# Substitutions in a nanobody against a ferredoxin domain-containing protein

The target was a (2Fe-2S) ferredoxin domain-containing protein from Actinomycetes.

Target sequence: MRDYVTVCRGCCCGTVKKHPDFDHEHQLARLRELAAGSGGRLSVRTADCLDACESSNVLVVKPRGQQPVWLGFALDDGVVDDVASWLEEGGPLPERLALNRVSPPKPVKKSKRK

Starting nanobody: EVQLVESGGGLVQPGGSLRLSCAASGFTSNILPLSWVRQAPGKGLEWVATIAVDDDFKDYVDSVKGRFTISRDNAKKSLYLQMNSLRAEDTAVYYCAALSSSGGPGGKRRTYRGQGTLVTVSS

Here is the predicted structure of the unmutated complex.
Amino acid sequence: MRDYVTVCRGCCCGTVKKHPDFDHEHQLARLRELAAGSGGRLSVRTADCLDACESSNVLVVKPRGQQPVWLGFALDDGVVDDVASWLEEGGPLPERLALNRVSPPKPVKKSKRK
Amino acid sequence: EVQLVESGGGLVQPGGSLRLSCAASGFTSNILPLSWVRQAPGKGLEWVATIAVDDDFKDYVDSVKGRFTISRDNAKKSLYLQMNSLRAEDTAVYYCAALSSSGGPGGKRRTYRGQGTLVTVSS
């Protein structure tokens, strides 16, 4: 069983155009370092547009044995530390991360297909 | 100094309505999303709703969608939660909450929430 973090890196997510004062590449690099040092317990991936640009930057975190949590407004280095601590300790979503929580975006593909 | 003060809680029957208010002050760099969170007796903290300051982004936990409406008045520095069709499971202490964080290196995350306002839904 693994923990997963998906980092949104498409549309407006992770761009200096929308968020010029934040080091998006450093954030991703820190997450990848955590995964590399985890002995296979943590998997980090990027995704093109998660349809959540209004709450960018977005991380989707799935702790082992728990449902995924969508974290929006992830525009500080501290969010990486809080996620790492949460995944190491386990248990419910910590208060500090709860304030980043957003819903998954609704699927809109069905209505546009028809 | 950041201060958040909730009001508007009380005892209400199932199906009733309440409007919670939160007066926010002391923000010096003030573009934060604001949230309502709640804690039922003996339970952990549950996120309820978020409103972004710069965008028309509003979001709700599924259990309150269609019943609760988050809003803000930037001129009054106030956050609101209109709660309709209240149910017993909505009984909780409700807090408005903010996260203050720098986007730069070494930035620290600080959470702020008020003292809370109790909502009791009981017949």

All structures and binding outcomes here were computed, with no measurements behind them.

## P33L and K108T

Binder P33, in CDR1, rested against target F73, while K108, in CDR3, had no lasting contact. Predicted binding under P33L and K108T was improved, and this mutant became the running best. L33 still met F73 and T108 stayed free. Leucine may have covered the aromatic ring better, but neither substitution was tested alone.

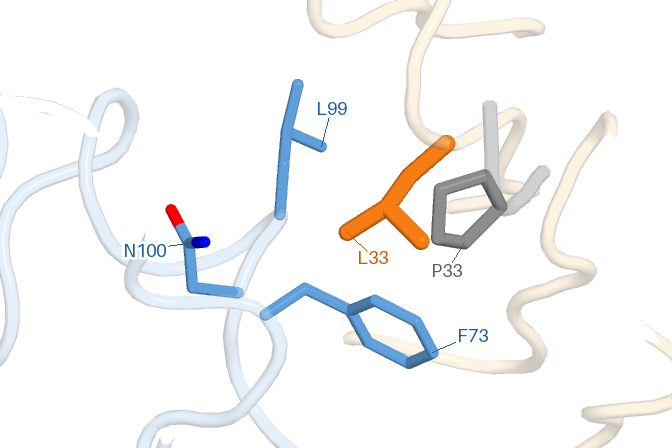
P33L beside target F73, L99 and N100, with the old side chain gray, the new one orange and target residues blue. Only one of the repeated predictions is pictured each time, with dashes for its possible hydrogen bonds; the text goes by what most predictions agree on, which may be fewer bonds.

## R109E

In CDR3, R109 formed salt bridges with target D76 and D82, hydrogen-bonded to N100 and the R96 backbone, and lay against G78 and V79. R109E was predicted to render the binder far less potent at binding and was discarded. No reliable complex emerged, probably because the acidic pair repelled glutamate.

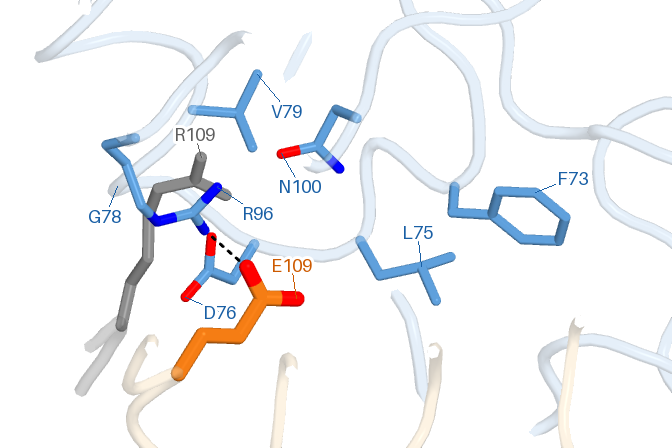
R109E among target D76, G78, V79, R96 and N100.

## L32F and F57Y

L32, in CDR1, grazed target F73, and F57, in CDR2, nestled against target E54, S55, F73 and V102. Following L32F and F57Y, the modelled complex showed impaired binding, so neither was kept. The binder's placement was uncertain, leaving the cause unresolved.

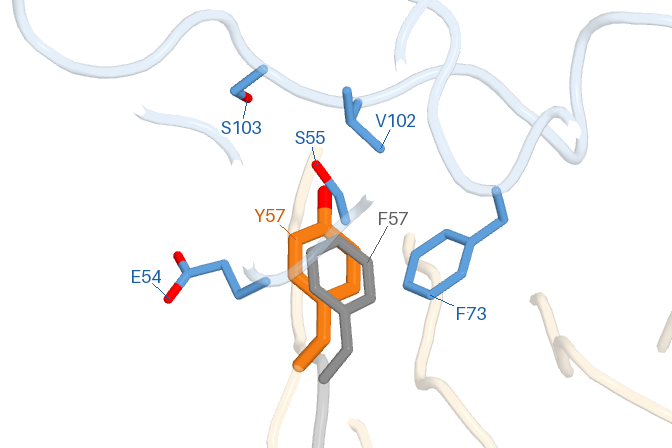
F57Y, from the double mutant, near target E54, S55, F73 and V102.

## F57Y

This mutant only added a hydroxyl to binder F57, the ring touching target E54, S55, F73 and V102. The F57Y variant was dropped, as it was predicted to bind worse. Tyrosine kept the same neighbours, so the contacts did not explain the loss, though partly burying a hydroxyl may have been costly.

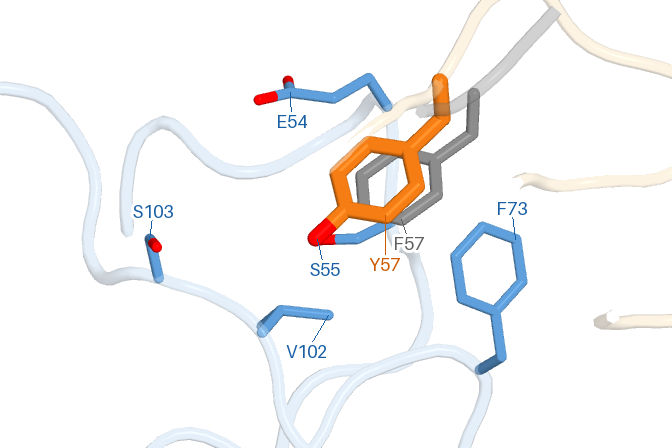
F57Y against target E54, S55, F73 and V102.

## L33I and K58I

Binder L33 leaned on target F73, whereas K58, in CDR2, had no regular partner. The variant with L33I and K58I was expected to bind less tightly than the running best and was set aside. I33 reached target L99 as well as F73, I58 stayed free, and binder S101 gained a hydrogen bond to the target L75 backbone. These added contacts left the decline unexplained.

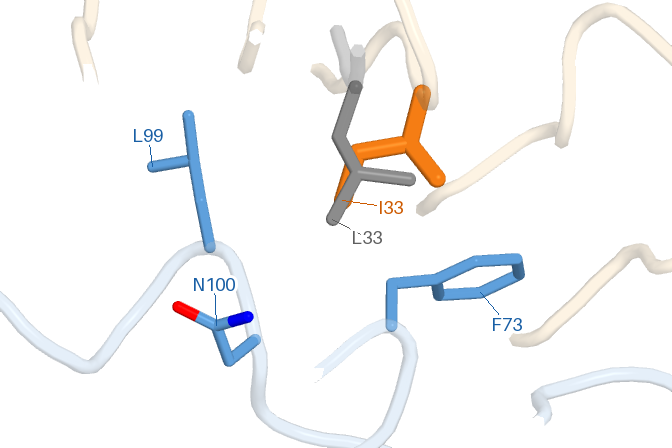
L33I next to target F73, L99 and N100.

## D59M

In CDR2, D59 sat against target S103 and hydrogen-bonded to its backbone and side chain. Computed binding under D59M was severely impaired, and aspartate stayed. The mutant had no dependable placement, plausibly because methionine could not replace the carboxylate as a hydrogen-bond acceptor.

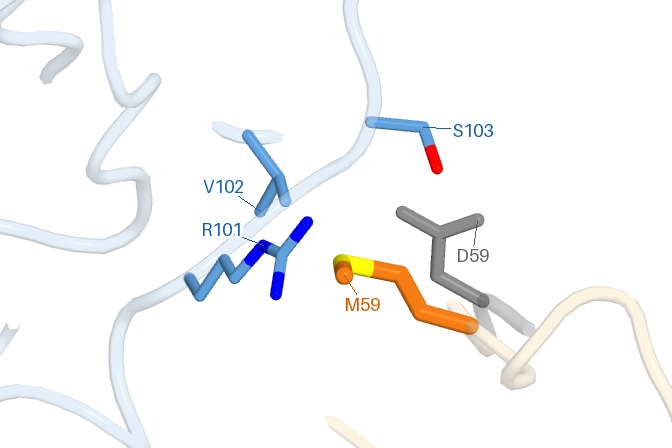
D59M alongside target R101, V102 and S103.

## L33E, S101F and G103R

Binder L33 contacted target F73. In CDR3, S101 hydrogen-bonded to target D76 and G103 brushed target L75. Together, L33E, S101F and G103R rendered the binder far less potent in the binding prediction and were rejected. No convincing complex formed. A charge beside F73, a lost hydroxyl or crowding could each have contributed.

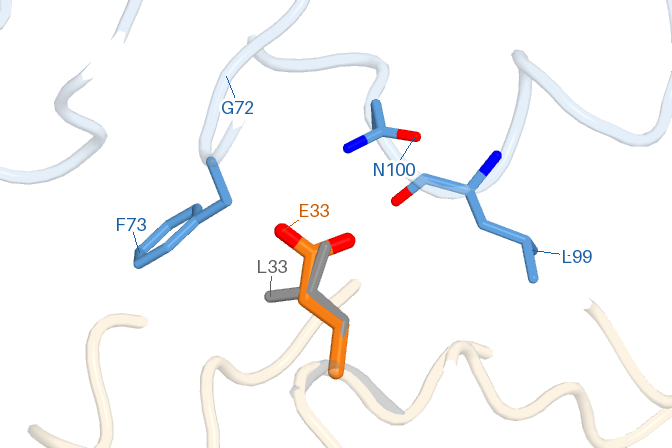
L33E, overlaid on the earlier design's pose, near target F73, L99 and N100.

## S35W and G104Y

S35, in CDR1, made marginal contact with target L99, and G104, in CDR3, had no steady partner. Following S35W and G104Y, the complex showed greatly impaired predicted binding, and both were abandoned. The binder could not be placed with confidence. Large aromatic rings may not have fitted where such small residues had been.

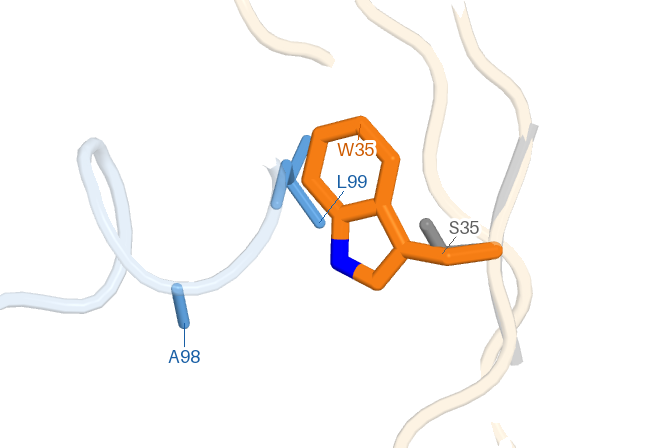
S35W, superposed on the earlier design's pose, by target A98 and L99.

## S102T, G103V and R110S

Of these CDR3 positions, only G103 reached the target, skimming L75. The variant with S102T, G103V and R110S was a keeper, predicted to bind better, and became the running best.

V103 settled against target D21, F22 and L75, T102 grazed target L75 and D76, and S110 stayed free. New backbone hydrogen bonds joined binder G104 to target L75, and binder G107 to target D77 and G78. Valine may have filled a partly hydrophobic patch and steadied the loop, although its share was not isolated.

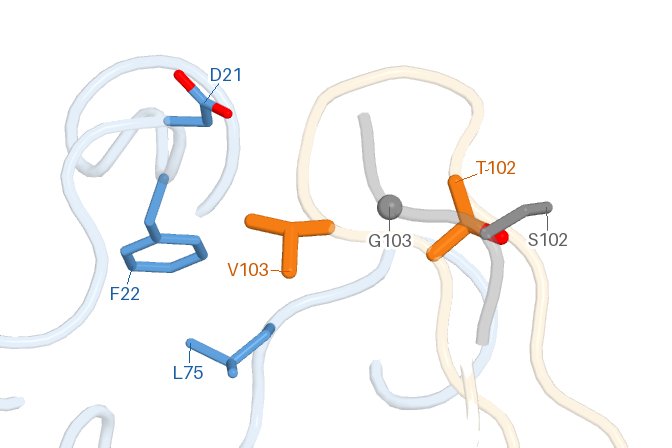
G103V and S102T with target D21, F22 and L75.

## R109L

Binder R109 still bridged target D76 and D82 and hydrogen-bonded to R96 and N100. Taken alone, R109L was expected to bind far less tightly than the running best and was not retained. Its bound arrangement was uncertain. Leucine could offer neither salt bridges nor side-chain hydrogen bonds, suggesting that this site needed more than nonpolar bulk.

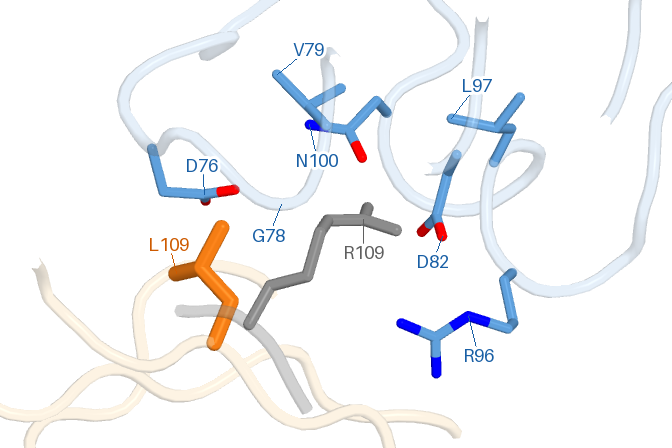
R109L, laid onto the earlier design's pose, amid target D76, D82, R96 and N100.

## R109K

This substitution put lysine in place of the binder arginine that paired with target D76 and D82. Predicted binding under R109K was improved, giving a new running best.

K109 lost contact with target D76 and V79 but kept G78, the D82 salt bridge, and the hydrogen bonds to N100 and the R96 backbone. Its own backbone gained a hydrogen bond to R96. A smaller cationic group may have fitted better, even though the like charge of target R96 remained close.

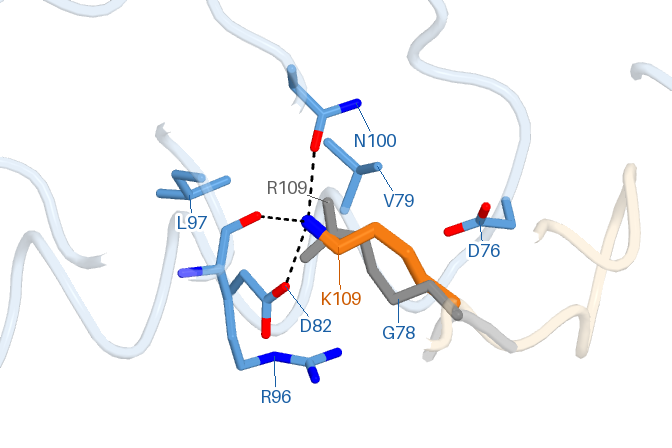
R109K surrounded by target D76, G78, D82, R96 and N100.

## V103L and K109R

Binder V103 touched target D21, F22 and L75, and K109 paired with target D82. V103L and K109R were predicted to render the binder much less potent at binding than the running best, which stood.

R109 recovered its former contacts, but L103 held only target L75. Binder Y60, P105 and G107 lost their links to target S103, D23 and D77, respectively. The loss exceeded the earlier gap between arginine and lysine, suggesting that leucine also fitted poorly.

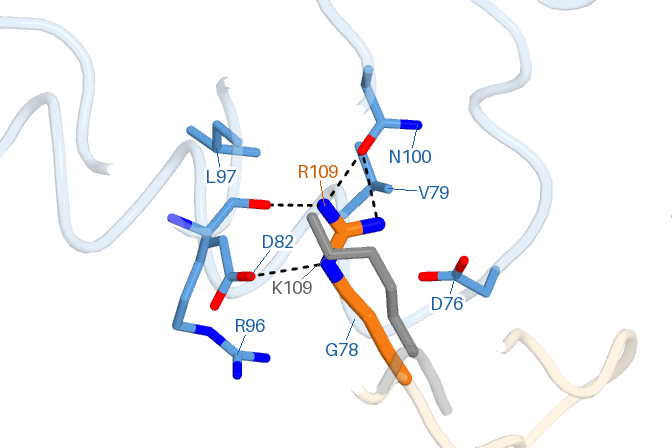
K109R facing target D76, V79, D82, R96 and N100.

## F57Y, V103G and T111I

Binder F57 occupied the patch around target F73, V103 covered target D21, F22 and L75, and T111, in CDR3, met target L99. Following F57Y, V103G and T111I, the modelled complex showed sharply impaired binding, and none was adopted.

Y57 and I111 kept their partners, while G103 only brushed target L75 and D76. Binder L32 left target F73, and target S103 lost its packing with D59 and its bond to Y60. Tyrosine had already been unfavorable alone, and removing valine probably added to the cost.

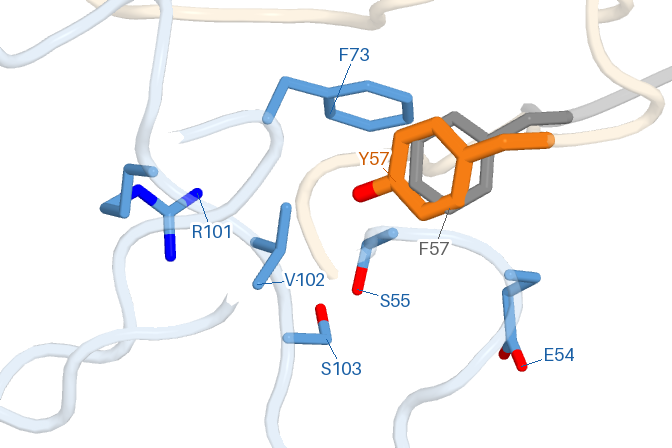
F57Y, from the triple mutant, beside target E54, S55, F73 and V102.

## L33V, D59M and G107N

Binder L33 touched target F73, D59 bonded to target S103, and the G107 backbone paired with target D77 and G78. The variant with L33V, D59M and G107N was dropped, with far worse predicted binding. No trustworthy pose emerged. D59M had been very damaging alone and may have sufficed, so the other substitutions could not be judged.

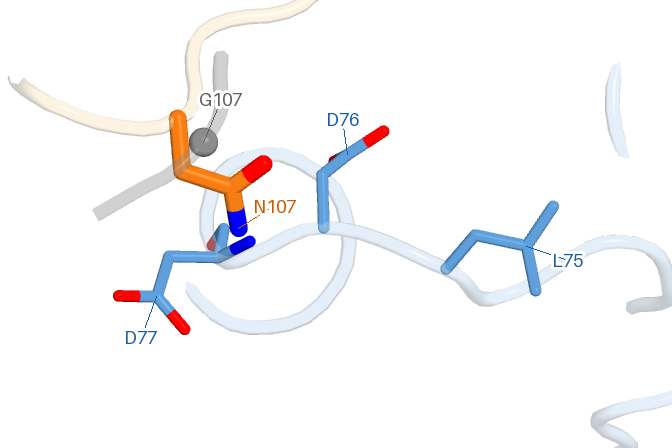
G107N, placed on the earlier design's pose, near target L75, D76 and D77.

## S101Y

Binder S101 hydrogen-bonded to target D76. Taken alone, S101Y was expected to bind much less tightly than the running best, so serine remained. Y101 lay against target L75 instead, while binder V103 and G104 lost their contacts with that residue. The ring probably displaced the loop, and losing a like-charge approach between binder K65 and target K106 did not compensate.

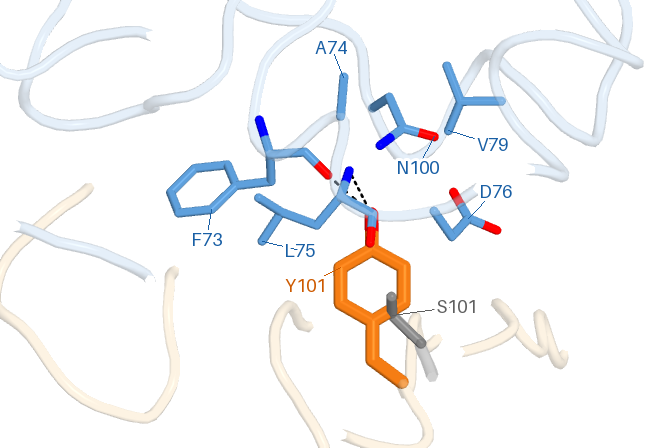
S101Y close to target F73, L75 and D76.

## A98L and S101G

In CDR3, A98 lightly touched target L99, and S101 bonded to target D76. Computed binding under A98L and S101G was heavily impaired, and the mutant was discarded. L98 still only grazed its neighbour, and G101 had no lasting contact. Binder L32 left target F73 and L75, and Y60 lost its bond to target S103. Either the missing hydroxyl or leucine's bulk may have shifted the binder.

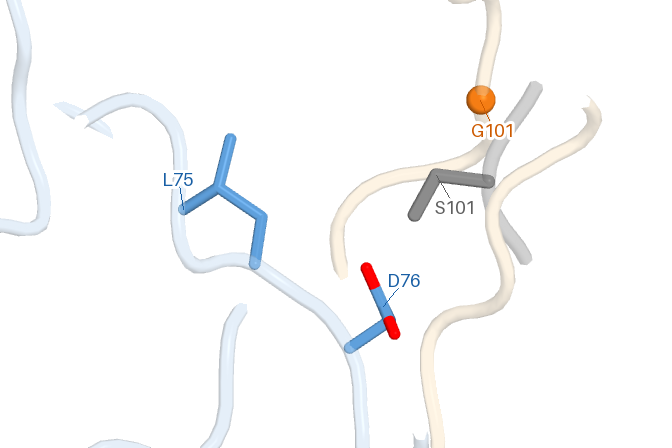
S101G opposite target L75 and D76.

## G104M

Binder G104 shared a backbone hydrogen bond with target L75. G104M was predicted to render the binder far less potent at binding and was rejected. M104 merely skimmed L75, binder G107 and K109 lost contact with target G78, and L32 left target F73. The loop may have needed a backbone shape most accessible to glycine.

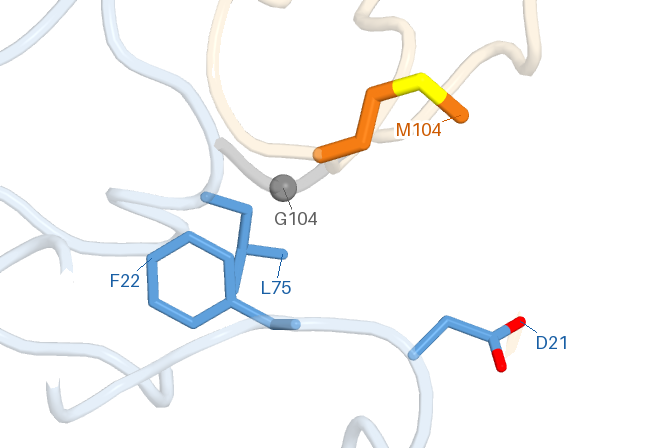
G104M near target D21, F22 and L75.

## The final design and what the predictions favored

The R109K mutant was best overall, with far better predicted binding than the start and a confidently modelled interface. It carried P33L, S102T, G103V, K108T, R109K and R110S.

Final sequence: EVQLVESGGGLVQPGGSLRLSCAASGFTSNILLLSWVRQAPGKGLEWVATIAVDDDFKDYVDSVKGRFTISRDNAKKSLYLQMNSLRAEDTAVYYCAALSSTVGPGGTKSTYRGQGTLVTVSS

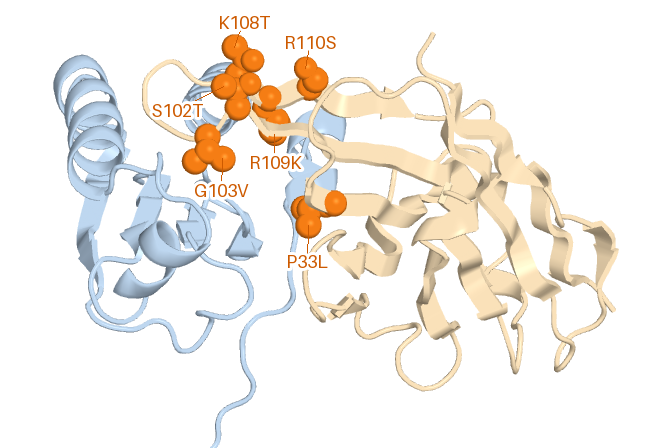
The final complex, with the target pale blue, the binder pale orange and side chains differing from the start as orange spheres.

The predictions favored a CDR3 fitted closely along target L75 to G78. That meant serine at binder position 101 to bond with target D76, a compact hydrophobe such as valine at 103, and a glycine-rich stretch, notably G104, for backbone bonds. Binder position 109 needed a positive charge near target D82, preferably lysine.

Elsewhere, they favored binder L32, L33 and F57 as nonpolar cover for target F73, and D59 as an acceptor for target S103. Framework contacts, including W47 with target R101 and R113 with target E95, persisted but went untested.

The clearest things to avoid in the binder were an acidic or nonpolar residue at 109, methionine at 59, tyrosine at 57, and bulk at 101 or 104.